# A nanobody against the helix and strand of an Acinetobacter repeat protein

The surface this nanobody covers consists of an alanine-rich helix, a neighboring strand and a patch of charged loop residues. It belongs to a pentapeptide repeat-containing protein from an unclassified Acinetobacter.

The target, possibly one domain of the full protein: MTQNHEIKNRWTGEVLFTCEIPEGMESGMIARHVAEAAIAADANLRDANLRGADLYDADLRDADLYDADLRDADLRGANLRGANLRGAN

The starting nanobody: QVQLQESGGGLVQAGGSLRLSCKASGIDFSKSVMTWYRQAPGKERELVALITNGGVTATVDSVKGRFTISRDNVQNTVYLEMNNLKPEDTAVYYCNAKESGERPGYWGQGTQVTVSS

Predicted complex (target, then binder):
Amino acid sequence: MTQNHEIKNRWTGEVLFTCEIPEGMESGMIARHVAEAAIAADANLRDANLRGADLYDADLRDADLYDADLRDADLRGANLRGANLRGAN
Amino acid sequence: QVQLQESGGGLVQAGGSLRLSCKASGIDFSKSVMTWYRQAPGKERELVALITNGGVTATVDSVKGRFTISRDNVQNTVYLEMNNLKPEDTAVYYCNAKESGERPGYWGQGTQVTVSS
């Protein structure tokens, strides 16, 4: 059974992006793959709640993460070329 | 040299089904995000569905529940299974590949899907 996964606005809880996770994906990989899917879809990730997200080695190029909540996120090895991180914490 | 070849388009009656294929060569397919776009006459090209290298999928609301994207990393092919087709699905469908670490992506030539009422 596939699982729906959502990225939500940090302030309002509004759903910014929804995707389906294949069976068998390890929980530690989910956040990276969801974020990459959202960026590939050109989803609006301004104000995204990514607190605690495991984004190790994630491809986040050109992402618009203005005011995103990245507290406690793991961004080691992530590719942030061209990303907008203004206001993100 | 990157090549993306779409196939499987055609004419179908409303309510029918088609499966589109896009075979890729010249890229590291297993690390690529594969996306289907479509463009109807007089309209902007729009995203239909995507699948990441890890198998995460997203589909646009207008086709959710009717279209399914999948990939075969052995055959270097991405598929779009289209069910319950409607006349508004009529468009040229394009395959796009974004290799990890690379922008912009690569585009196929497109395949026509025509849905008659």
């Amino acid at each position: 059974m596939t699982q729906n996964h959502e990225i939500k606005n940090r302030w309002t809880g509004e759903v910014l992006f929804t995707c389906e996770i294949p069976e068998g994906m390890e929980s530690g990989m989910i956040a990276r793959h969801v974020a990459e899917a959202a960026i590939a879809a050109d989803a609006n990730l301004r104000d995204a709640n990514l607190r605690g997200a495991d984004l190790y080695d994630a491809d986040l190029r050109d992402a618009d993460l203005y005011d995103a909540d990245l507290r406690d996120a793991d961004l080691r090895g992530a590719n942030l070329r061209g990303a907008n991180l203004r206001g993100a914490n | 040299q990157v090549q993306l070849q779409e196939s499987g388009g055609g004419l179908v009656q409303a309510g029918g089904s088609l499966r589109l294929s896009c075979k890729a060569s010249g890229i590291d397919f297993s690390k690529s995000v594969m996306t289907w776009y479509r463009q109807a006459p007089g309209k902007e090209r729009e995203l239909v569905a995507l699948i990441t290298n890890g198998g995460v999928t997203a589909t646009v609301d207008s086709v959710k529940g009717r279209f399914t994207i999948s990939r075969d990393n052995v055959q270097n092919t991405v598929y779009l299974e289209m069910n319950n087709l409607k006349p508004e699905d009529t468009a040229v469908y394009y395959c796009n590949a974004k290799e990890s670490g690379e922008r912009p992506g690569y585009w196929g030539q497109g395949t026509q899907v025509t849905v008659s009422s």

Numbering runs sequentially along each chain, without an antibody scheme. All structures and binding effects here are model predictions, and experiments might show something different.

Initially, the binder's framework residue Leu47 and its CDR2 residues Leu50 and Thr52 rest on the helix alanines. Further along CDR2, Val56 contacts target Cys19, Ile21, Met25 and His33, Thr57 pairs its backbone with that of target Glu20, and Ala58 meets target Phe17. In CDR3, Arg103 forms a salt bridge with target Asp62. Each variant is built on, and compared with, the best design so far, called the template.

## CDR3 and the loop around target Arg61

Assuming the binder acquires glycine in place of Leu50, leucine in place of Lys98, lysine in place of Ser100 and asparagine in place of Gly101, the complex is predicted to be far less stable. No reliable binding pose emerges. Losing the leucine that covers target Ala37, Ala40 and Ala41 is a plausible cause, though the mutations cannot be separated.

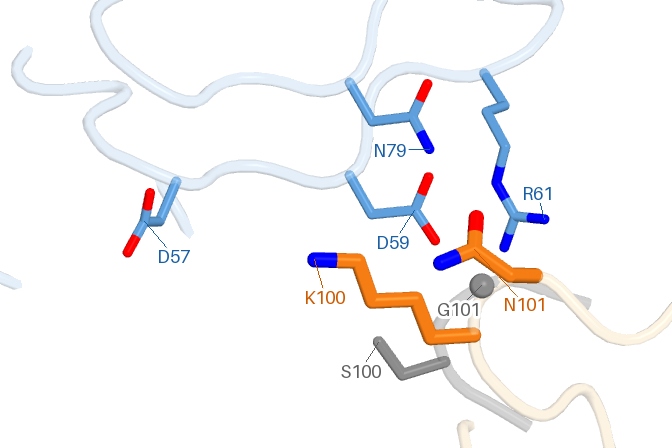
Lys100 and Asn101 overlaid on the template's pose near target Asp59 and Arg61, with old side chains gray, new ones orange and target residues blue. Dashes in these pictures mark polar contacts in a single prediction; the description keeps to bonds found in a majority of the models.

With tyrosine in place of Ser100, predicted binding is enhanced. The serine only grazes target Asp59 and Arg61, whereas the tyrosine's backbone hydrogen-bonds to Arg61, and binder Glu102 gains a salt bridge to the same arginine. These gains seem to outweigh some lost CDR2 packing on target Ala37 and Met25. This variant becomes the template.

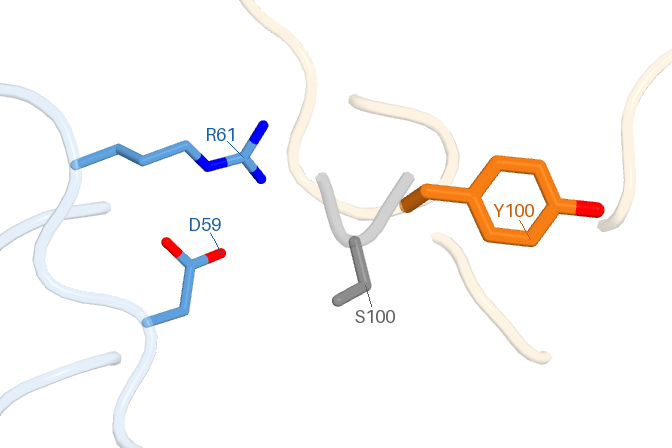
Tyrosine in place of Ser100, beside target Asp59 and Arg61.

## CDR2 between strand and helix

Isoleucine in place of Val56 is predicted to be detrimental to binding. It keeps the valine's contacts with target Cys19, Ile21 and Ala37 and adds Met25, His33 and Val34. More contact need not mean a better fit, and valine may already fill the comfortable space.

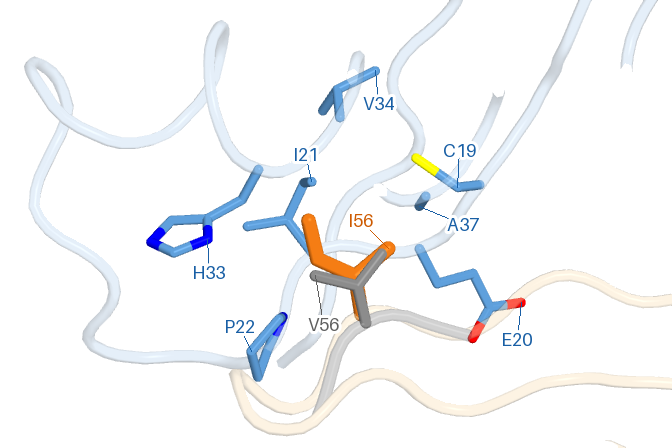
Isoleucine in place of Val56, among target Cys19, Ile21, His33 and Val34.

If the binder takes leucine in place of Val56, arginine in place of both Thr57 and Glu102, and glutamine in place of Gly105, the modelled complex is less stable. Leu56 reaches more of the helix, and Arg57 forms a salt bridge with target Glu20. CDR3, however, loses its salt bridges to target Arg61 and Asp42, along with hydrogen bonds from Tyr100 and Arg103, which may cost more.

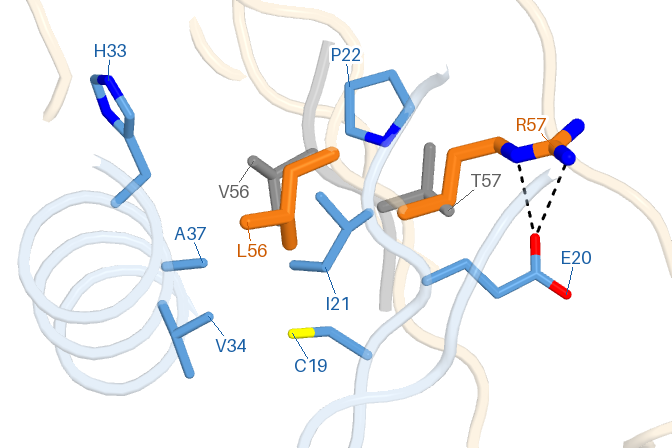
Leu56 and Arg57 near target Cys19, Glu20, Ile21 and His33.

With tyrosine in place of Asn53, alanine in place of Gly54, valine in place of Ala58 and glutamine in place of Glu102, binding is expected to improve. Ala54 now rests against target His33, Val58 keeps the contact with target Phe17, and Tyr53 brushes target Glu36. Added nonpolar surface may compensate for the lost salt bridge to target Arg61. All four mutations are carried forward.

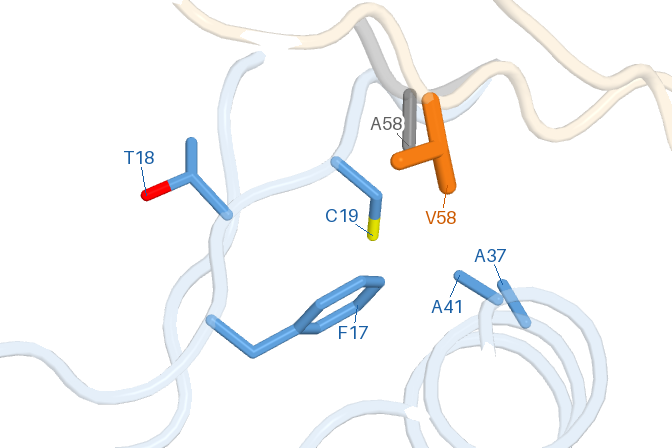
Valine in place of Ala58, near target Phe17, Cys19 and Ala41.

Phenylalanine in place of Leu50, aspartate in place of Gly55, threonine in place of Val56 and glycine in place of Arg103 are together predicted to be highly detrimental. The binder can no longer be placed with confidence. Two hydrophobic contacts are altered and the side chain that pairs with target Asp42 is gone, so several causes are possible.

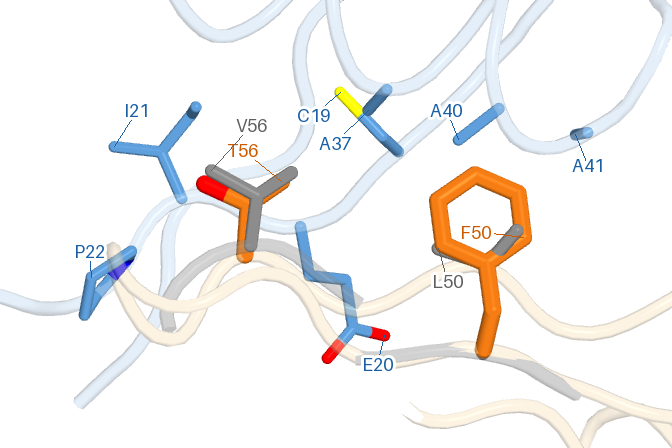
Thr56 and Phe50 overlaid on the template's pose near target Cys19, Ile21, Ala40 and Ala41.

Given asparagine in place of Thr52, serine in place of Ala54 and glutamine in place of Tyr100, the computed complex is much less stable. Binder positions 52 and 56 both let go of target Ala37, and Ser54 only skims target His33. Gln100 keeps the backbone bond to target Arg61, which points toward CDR2 as the trouble.

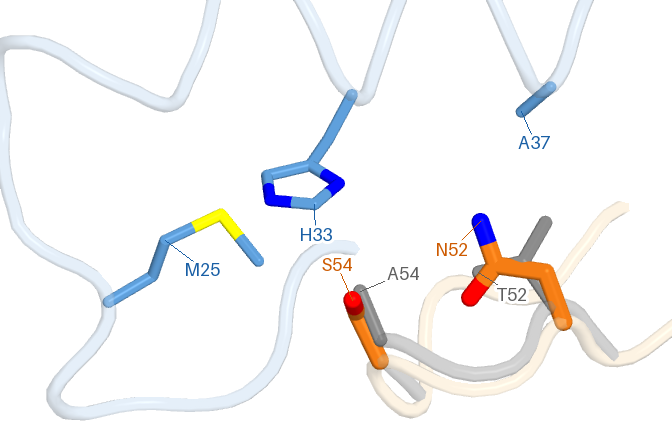
Ser54 and Asn52 with target Met25, His33 and Ala37.

With tyrosine in place of Leu50, serine in place of Tyr53 and leucine in place of Gly55, predicted binding is greatly reduced. The pose changes: where Leu50 covers target Ala40 and Ala41, Tyr50 meets target Phe17 and Ala43 and bonds to the backbone of Leu16. Perhaps an aromatic ring cannot fit where leucine sits.

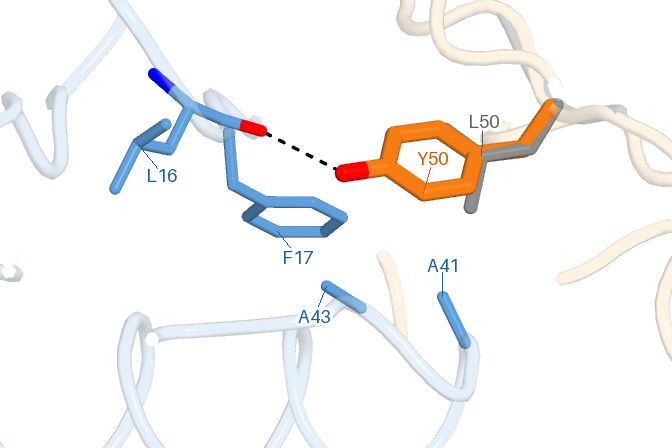
Tyrosine in place of Leu50 near target Leu16, Phe17 and Ala43, with the old binder overlaid on the new pose.

## The polar side of the interface

Phenylalanine in place of Gly55, histidine in place of Tyr100 and asparagine in place of Gly101 are predicted to be roughly neutral as a set. Phe55 settles on target Pro22, and Asn101 makes only glancing contacts. His100 retains the bond to target Arg61, which uses the binder's backbone and can survive a side-chain swap. The template stays.

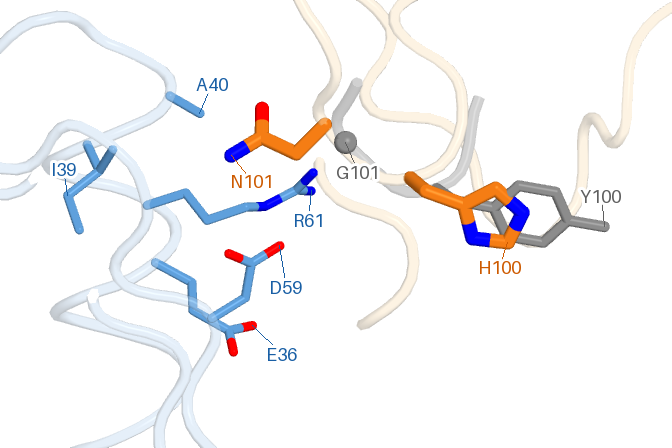
His100 and Asn101 near target Glu36, Asp59 and Arg61.

Assuming the binder acquires arginine in place of Tyr53, the complex is expected to be less stable. The tyrosine lightly touches target Glu36, but the arginine finds no lasting partner. An opposite charge nearby does not guarantee a salt bridge.

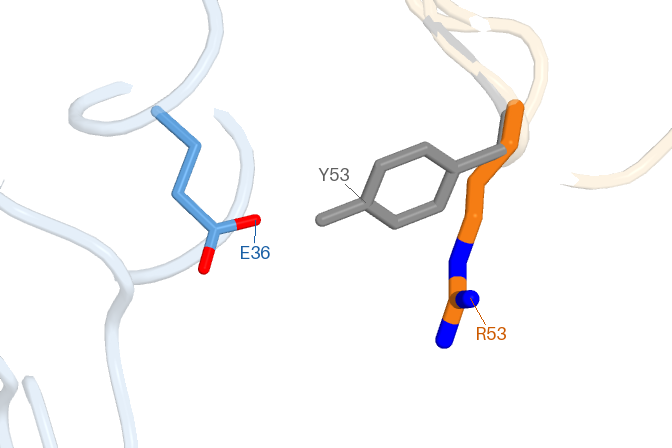
Arginine in place of Tyr53, with target Glu36.

With leucine in place of Arg103, modelled binding is reduced. Leucine leans on target Arg61 but cannot reproduce the arginine's salt bridge to target Asp42 or its hydrogen bond to the backbone of target Ile39. Binder Tyr100 also loses its bond, suggesting that Arg103 helps position the loop.

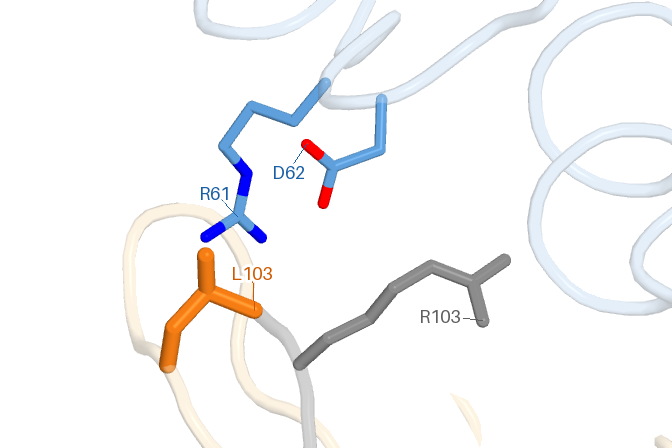
Leucine in place of Arg103 near target Arg61 and Asp62, with the old binder overlaid on the new pose.

## The CDR2 turn and its neighbors

Lysine in place of Thr52, phenylalanine in place of Tyr53 and isoleucine in place of Val58 are predicted to harm binding severely. There is no dependable pose to inspect, but a long, charged lysine seems ill suited to the threonine's spot against target Ala37.

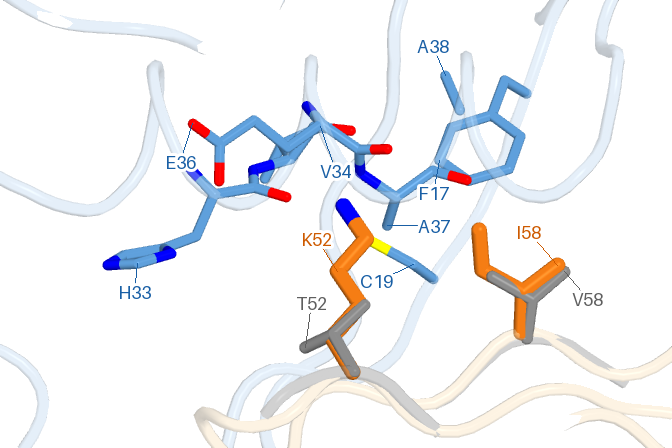
Ile58 and Lys52 overlaid on the template's pose near target Phe17, His33 and Ala37.

If the binder takes isoleucine in place of Thr52, tyrosine in place of Ala54 and valine in place of Gly55, the computed complex is far less stable. Ile52 still meets target Ala37, but position 54 leaves target His33. Val55 moves onto target Cys19, Ile21 and His33, while Val56 loses target Cys19 and Ala37, as though the turn has slipped.

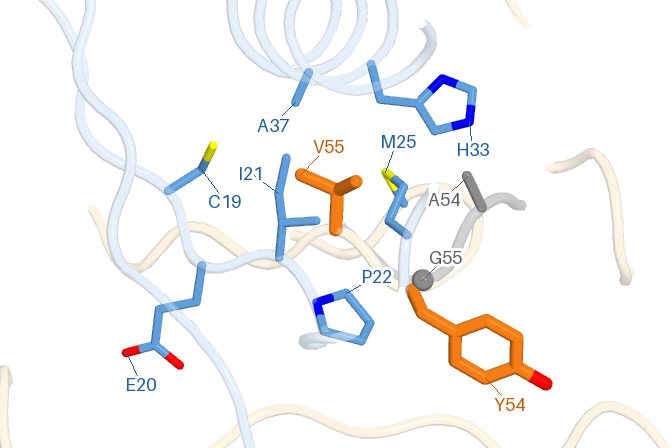
Val55 and Tyr54 among target Cys19, Ile21, Pro22 and His33.

With valine in place of Thr52, proline in place of Gly55 and isoleucine in place of Val58, predicted binding falls sharply. Val52 keeps target Ala37, and Ile58 spreads onto target Cys19 and Ala37 as Val56 loses that alanine. The contacts hardly explain so large a drop, though the missing threonine hydroxyl or proline's restricted backbone might.

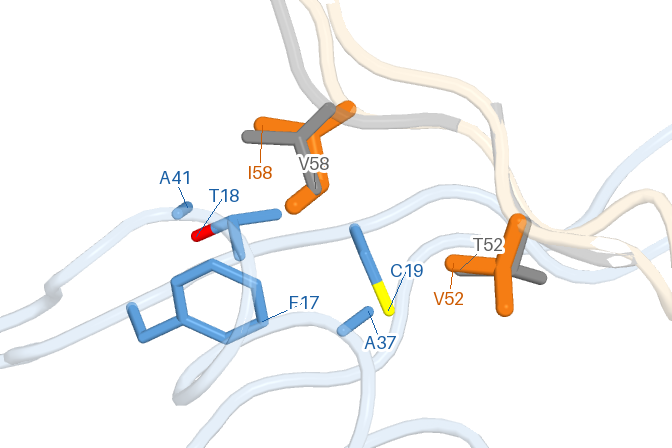
Ile58 and Val52 with target Phe17, Cys19 and Ala37.

Histidine in place of Tyr53, leucine in place of Ala54, arginine in place of Thr57 and glutamine in place of Val58 are predicted to be detrimental. Leu54 adds contact with target Met25, and Arg57 again pairs with target Glu20. Against that, His53 has no stable partner and polar Gln58 lies on target Phe17, possibly a poor trade.

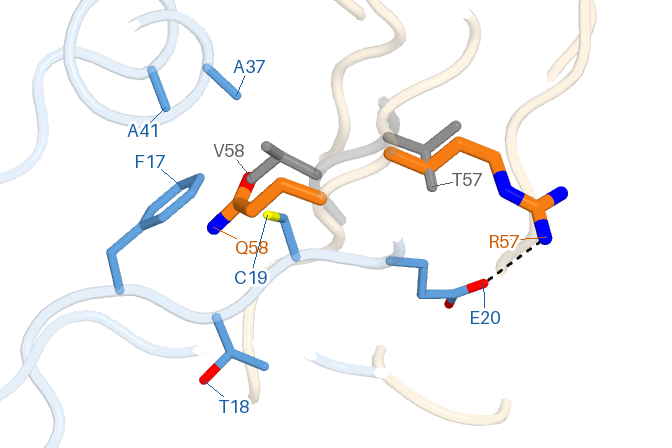
Gln58 and Arg57 beside target Phe17, Cys19 and Glu20.

Given threonine in place of Val33, phenylalanine in place of Gly55 and aspartate in place of Gln102, the modelled complex is more stable. Asp102 restores a salt bridge to target Arg61, and Phe55 covers target Pro22, while Thr33 in CDR1 grazes target Ala40 as the valine does. Binder Tyr53 also gains packing on target His33, and the Gly101 backbone bonds to target Arg61. No single mutation can take the credit, and all three enter the template.

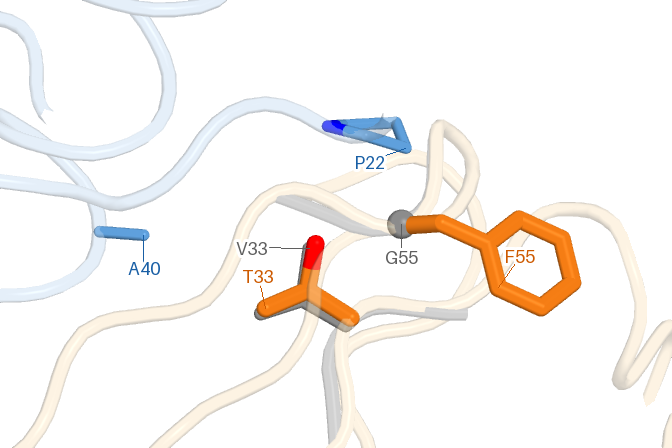
Phe55 and Thr33 with target Pro22 and Ala40.

With isoleucine in place of Thr52, binding is expected to be greatly reduced. The threonine sits against target Ala37, whereas this variant yields no trustworthy pose. Together with the other replacements here, that suggests a need for threonine's combination of compact shape and hydroxyl.

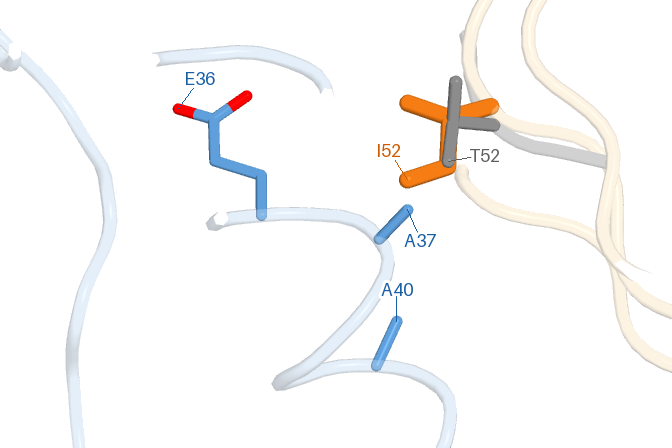
Isoleucine in place of Thr52, near target Glu36, Ala37 and Ala40.

## The whole interface

The best design carries Thr33, Tyr53, Ala54, Phe55, Val58, Tyr100 and Asp102. It is predicted to bind far better than the starting nanobody, through a confidently modelled interface.

Its sequence: QVQLQESGGGLVQAGGSLRLSCKASGIDFSKSTMTWYRQAPGKERELVALITYAFVTVTVDSVKGRFTISRDNVQNTVYLEMNNLKPEDTAVYYCNAKEYGDRPGYWGQGTQVTVSS

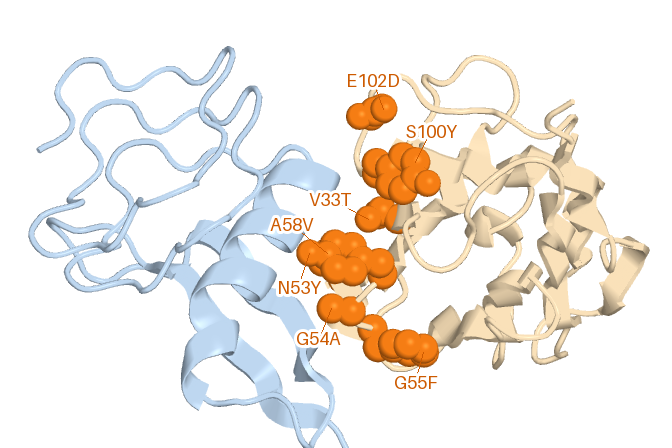
The final complex, with the target pale blue, the binder pale orange and side chains that differ from the start as orange spheres.

Against the target's helix alanines, the predictions favor binder Leu47, Leu50 and especially Thr52. Along the strand they favor compact hydrophobic residues, with Val56 on target Cys19 and Ile21 and Val58 on target Phe17, flanking the backbone bond from Thr57 to target Glu20. The turn accommodates a small Ala54 on target His33 and two aromatic rings: Phe55 on target Pro22, and Tyr53, which in the final model hydrogen-bonds to target Arg32 and Glu36.

In CDR3, they favor complementary charges, with an acid at 102 for target Arg61 and arginine at 103 for target Asp42, supported by backbone bonds from positions 100 and 101.

They argue against isoleucine at 52, extra bulk at 56, arginine at 53 and leucine at 103. Less certainly, since these changes always come with others, they also disfavor any other tested replacement of Thr52, and glycine or an aromatic ring in place of Leu50.